Side-chain swaps in a minibinder against an Aminobacter cupin

The target is a quercetin dioxygenase-like cupin family protein from Aminobacter.

Target sequence: MQVTAQAKVEIASQILWFGDNLMTIRVPASAGNDQISIIECRMPQGETTPLHVNLCEDEIIHILEGTMCFRVDGRIFLAHAGQTVMAPKGIPHTFRVDSADGATCLIVTQGGDFEQMIRQMSVPAPSATLPPKAERTPETAKRFFEICAKNNIQVIGAPLP

Starting minibinder: GEEELKKILVVRLQLAAFFIMQAETNEAQDKHLAEMKSTVDEILEHIKDEEVKERAKEMLESFEEYVKEMKEKRKQ

Nothing here was measured in a laboratory: the structures and the effects of all swaps are computed predictions.

Design 1. Q14Y+Q22I+E24D+H32F is made in the starting binder, the initial parent sequence. In helix 1, Q14 rests against target F145 and Q22 against target R136, while E24, in a loop, and H32, in helix 2, make no lasting contact. With these swaps, the binder is predicted to bind much less tightly. No reliable placement on the target emerges, and the loss cannot be assigned to any one swap.

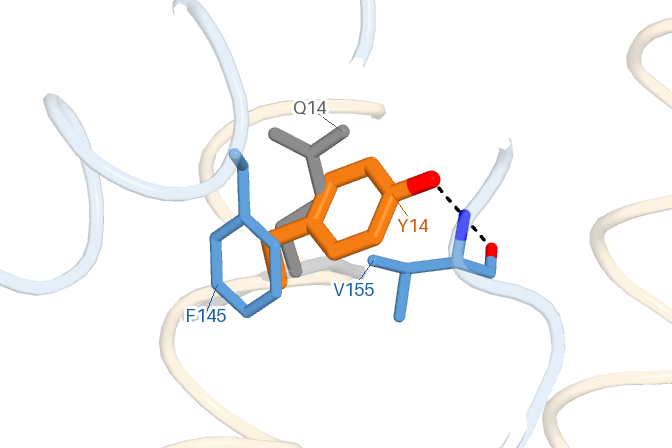
Q14Y beside target F145 and V155, with the old side chain in gray, the new one in orange and target residues in blue. In every panel, a dashed line is a polar contact in that particular model; a bond that most other predictions lack is treated as absent in the text.

Design 2. F63M replaces a helix 3 ring that lies against target G157 and A158. This swap is expected to weaken the complex greatly, and the binder's position becomes uncertain. Glycine and alanine leave the target backbone exposed, and a flat, rigid ring probably covers such a surface better than a flexible methionine.

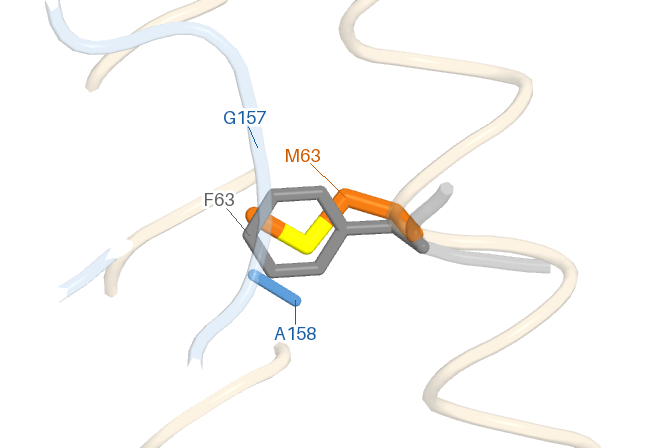
F63M with target G157 and A158.

Design 3. S62T adds a methyl group to a helix 3 serine that touches target G157 and hydrogen-bonds to the backbone of target A158. With S62T, the predicted affinity falls steeply. Threonine keeps both interactions, so the contacts do not explain the loss. Its branched side chain may fit poorly so close to the target backbone.

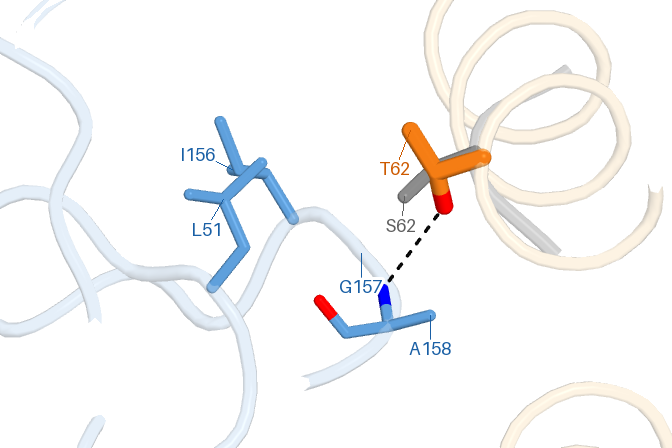
S62T with target L51, I156, G157 and A158.

Design 4. Q14W+M21S+M59L+M70I alters both contacting helices. Binder Q14 and M21, in helix 1, meet target F145 and P159 respectively, while M59 and M70, in helix 3, meet target I156 and P161. With this set, the modelled binder holds the target far less tightly. Its placement is too uncertain to read new contacts. Exchanging the methionines for shorter residues could loosen the packing, but the bulky tryptophan might equally be responsible.

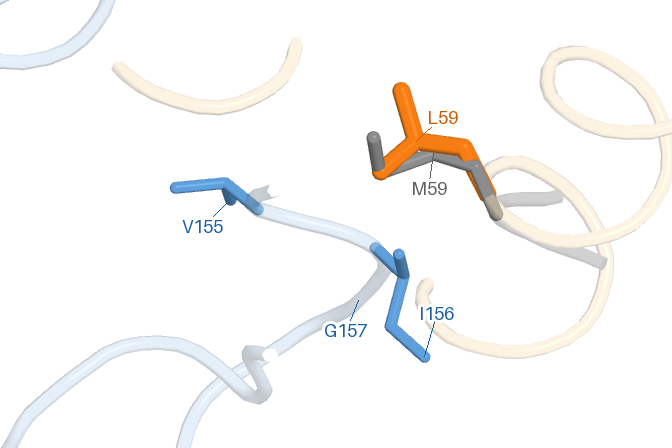
M59L with target V155, I156 and G157.

Design 5. Q14R puts a long, positively charged side chain in place of the binder glutamine that lies against target F145. The swap is expected to destabilize the complex severely. Arginine still touches F145, leaving no lost contact to account for the result.

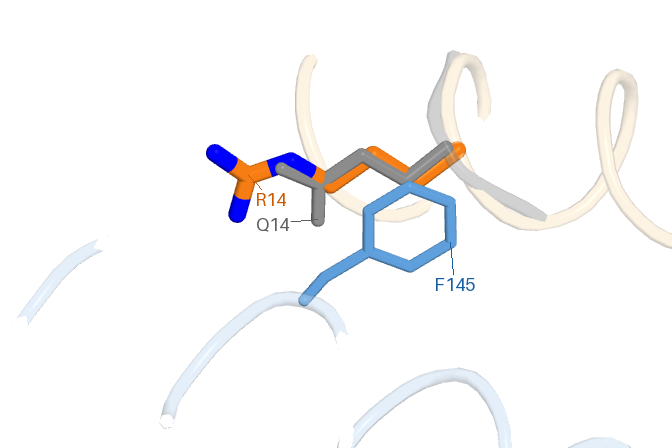
Q14R with target F145.

Design 6. F63N exchanges the binder ring over target G157 and A158 for a small polar amide. With F63N, the computed affinity drops sharply, and no dependable binding arrangement is found. Methionine and asparagine differ widely in polarity, yet neither substitutes for phenylalanine, which suggests that the ring's shape matters along with its hydrophobicity.

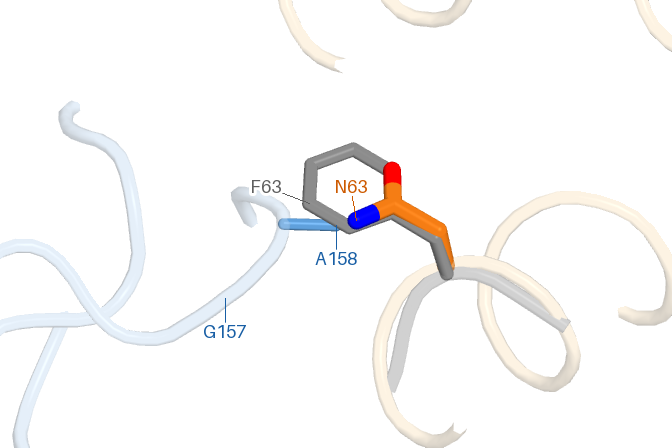
F63N with target G157 and A158.

Design 7. S62A removes the hydroxyl from the binder serine that contacts target G157 and bonds to the backbone of A158. With S62A, the binder is predicted to attach much more weakly, and it has no well-defined position. Alanine cannot make a side-chain hydrogen bond, whereas threonine makes the bond but is larger. The site therefore seems to need both a hydroxyl and a small size.

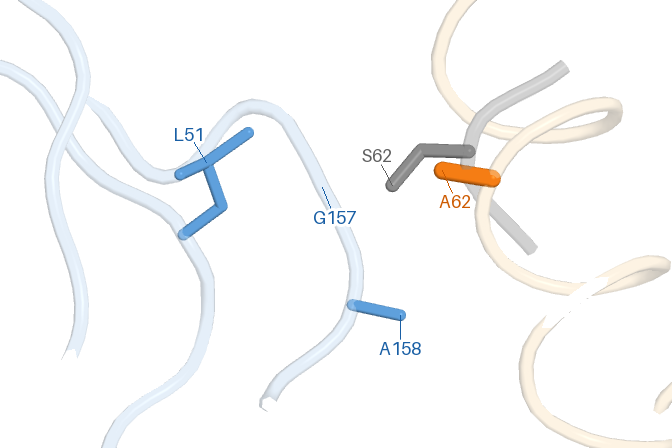
S62A with target L51, G157 and A158.

Design 8. L15M changes a helix 1 leucine whose partner on the target is P138. The swap is expected to strengthen the complex. Methionine keeps P138 and also reaches A141, K142 and F145 along the same target helix. Its longer, unbranched chain probably follows this surface more closely than leucine can. This design becomes the parent sequence.

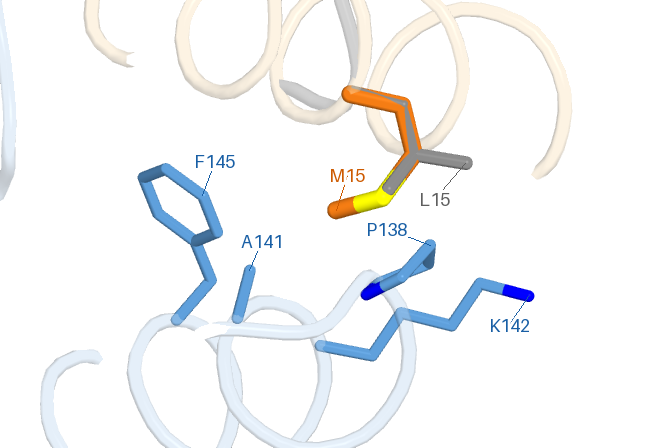
L15M with target P138, A141, K142 and F145.

Design 9. In Q14L+F18K+M59Q+K73R, binder Q14 starts out against target F145, F18 of helix 1 across target R136, T137, P138 and A141, and M59 against target I156. Binder K73, in helix 3, hydrogen-bonds to the backbone of target P161 and sits near the like charge of target R96. With these swaps, the predicted affinity falls a long way, and the binder cannot be placed with confidence. Trading a broadly packed ring for a positive charge near R136 is a plausible cause, though the other swaps may contribute.

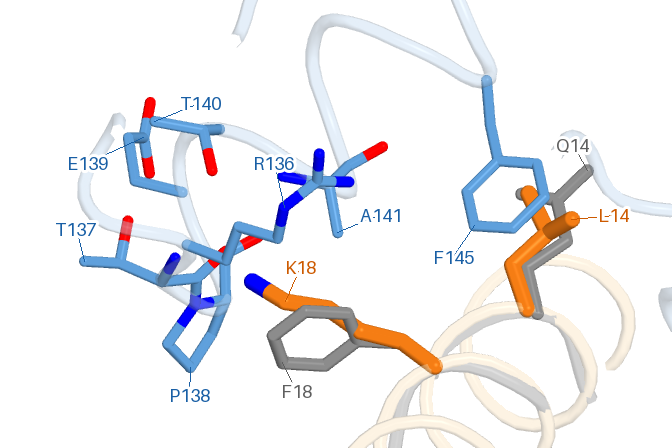
F18K and Q14L, with the variant overlaid on the parent's pose, beside target R136 through A141 and F145.

Design 10. M15A+M59I+F63W+M70W changes binder M15, which spans target P138, A141, K142 and F145, together with M59 on target I156, F63 on G157 and A158, and M70 on P161. With this combination, the modelled binding is far looser. A15 has no stable partner, and binder Q22 leaves target R136. Helix 3 keeps its contacts at the swapped positions, W63 adds target P159, and binder E69 gains a salt bridge to target R71. Lost packing along helix 1 may outweigh these additions, although no swap is isolated here.

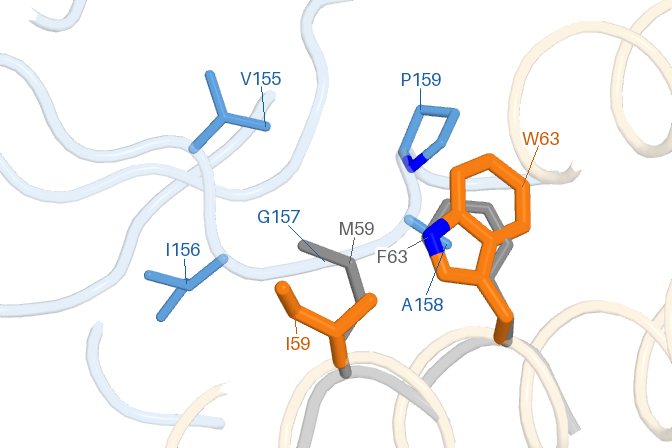
F63W and M59I with target V155 through P159.

Design 11. V11E+Q22E+D30E+M59F involves binder V11, in helix 1, and D30, in helix 2, neither of which has a persistent contact, plus Q22 on target R136 and M59 on target I156. Together the swaps are expected to make the complex stronger. E11 forms a salt bridge with target K142, E22 stays against R136, and E30 remains unengaged. F59 covers target V155, I156 and G157, while binder R55 loses touch with target Q154. Either better charge pairing or wider packing could explain the gain. All these swaps pass into the new parent sequence.

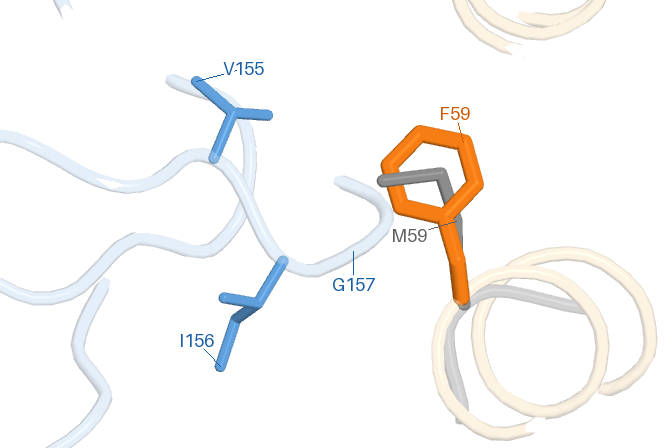
M59F with target V155, I156 and G157.

Design 12. F59N places a short amide where the binder's ring covers target V155, I156 and G157. With F59N, the computed affinity falls. Asparagine retains only I156, and a new hydrogen bond from binder R55 to target Q154 does not make up the difference. This nonpolar stretch of target strand probably suits a larger, hydrophobic partner.

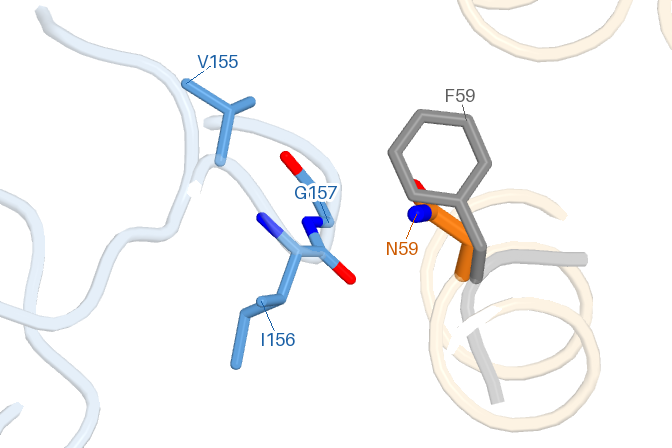
F59N with target V155, I156 and G157.

Design 13. F59M restores the original methionine in place of the ring on target V155, I156 and G157. With F59M, the binder is predicted to bind about as tightly as before. Methionine touches V155 and I156, and binder R55 again meets target Q154. An aromatic ring thus seems unnecessary here, and the gain in design 11 more likely comes from the glutamates. E11, with its salt bridge, is the natural candidate, but it is never tested alone. The parent sequence keeps F59.

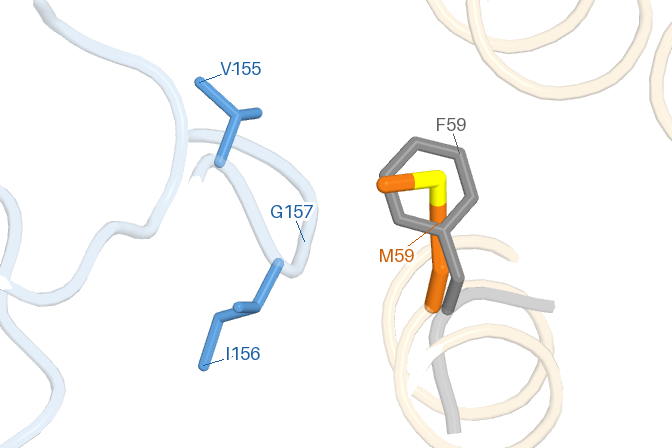
F59M with target V155, I156 and G157.

Design 14. Q14A+F19L+E58L+Y66K changes binder Q14 and F19, which meet target F145 and P138 from helix 1. In helix 3, E58 only grazes target I156, whereas Y66 lies along target A158, P159, L160 and P161. The set is expected to weaken the complex drastically, and no trustworthy arrangement results. Removing aromatic rings from both helices may be the cause, but the individual effects cannot be separated.

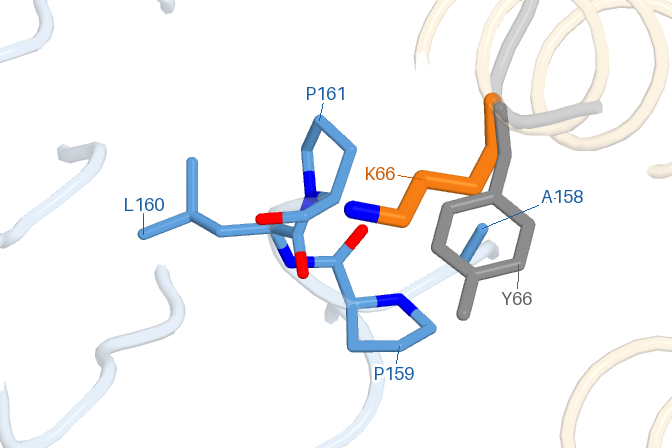
Y66K, with the variant overlaid on the parent's pose, beside target A158 through P161.

Design 15. Q14K introduces lysine at the binder position facing target F145. With Q14K, the predicted affinity stays roughly where it was, and the contact with F145 persists. Positive charge alone is therefore an unlikely explanation for design 5. Arginine's broader tip may be harder to accommodate, or the swaps acquired since then may make the interface more tolerant. Q14 stays in the parent sequence.

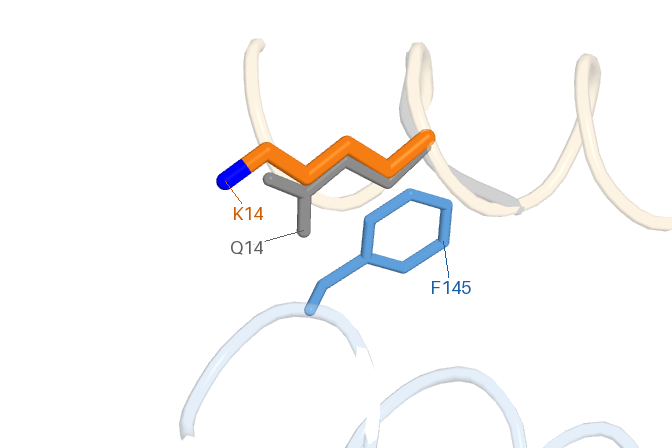
Q14K with target F145.

Design 16. Y66R replaces the binder tyrosine that runs along target A158, P159, L160 and P161. With Y66R, the binder is predicted to hold on far less tightly. Arginine keeps A158 and P161 and hydrogen-bonds to the backbone of P159, but it gives up packing against P159 and L160. Binder M70 also loses target P161. Aromatic rings pack well against prolines, and the new hydrogen bond apparently cannot replace that fit.

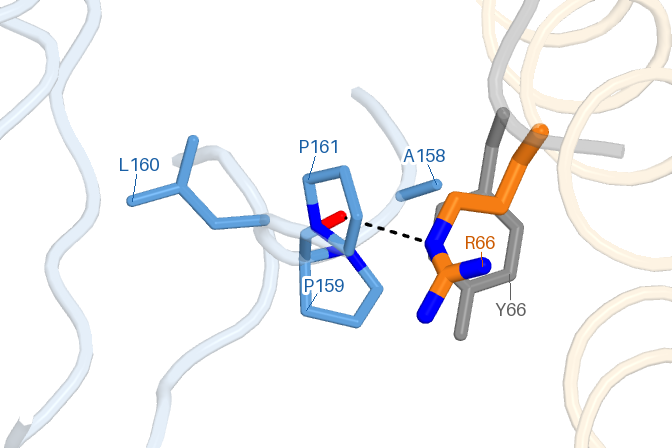
Y66R with target A158, P159, L160 and P161.

The best design overall is design 11, which differs from the start by V11E+L15M+Q22E+D30E+M59F. It is predicted to bind more strongly than the starting binder, through a confidently modelled interface.

Final minibinder: GEEELKKILVERLQMAAFFIMEAETNEAQEKHLAEMKSTVDEILEHIKDEEVKERAKEFLESFEEYVKEMKEKRKQ

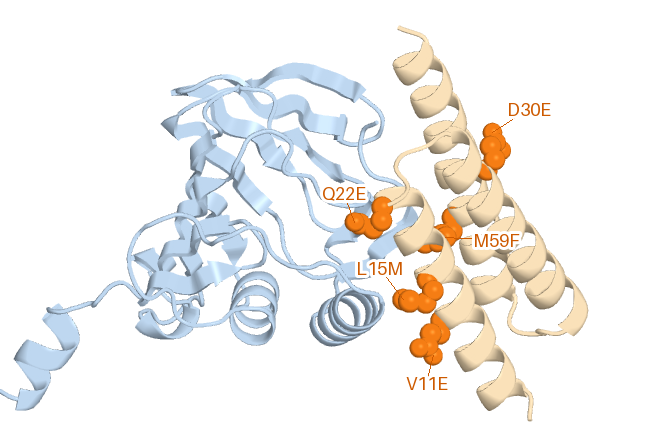
The whole final complex, with the target in pale blue, the binder in pale orange and side chains that differ from the start as orange spheres.

The predictions favor a binder that engages two parts of this target. Against target R136 through F145, they favor a long, flexible hydrophobic residue, methionine, at binder position 15. Binder F18 and F19 pack beside it around target P138 and are worth retaining, though neither is swapped alone. Glutamates at binder positions 11 and 22, facing target K142 and R136, belong to a favorable combination. Position 14 accepts glutamine or lysine against target F145, while arginine is best treated with caution.

Along target V155 through P161, the predictions favor phenylalanine or methionine at binder position 59, serine at 62 for its backbone hydrogen bond, phenylalanine at 63 and tyrosine at 66. Binder M21, E69, M70 and K73 complete the contacts around target P159 and P161, with their individual importance unresolved. The modelled results argue against a short polar residue at 59, adding a branch or removing the hydroxyl at 62, and giving up the rings at 63 and 66, even in exchange for a new hydrogen bond.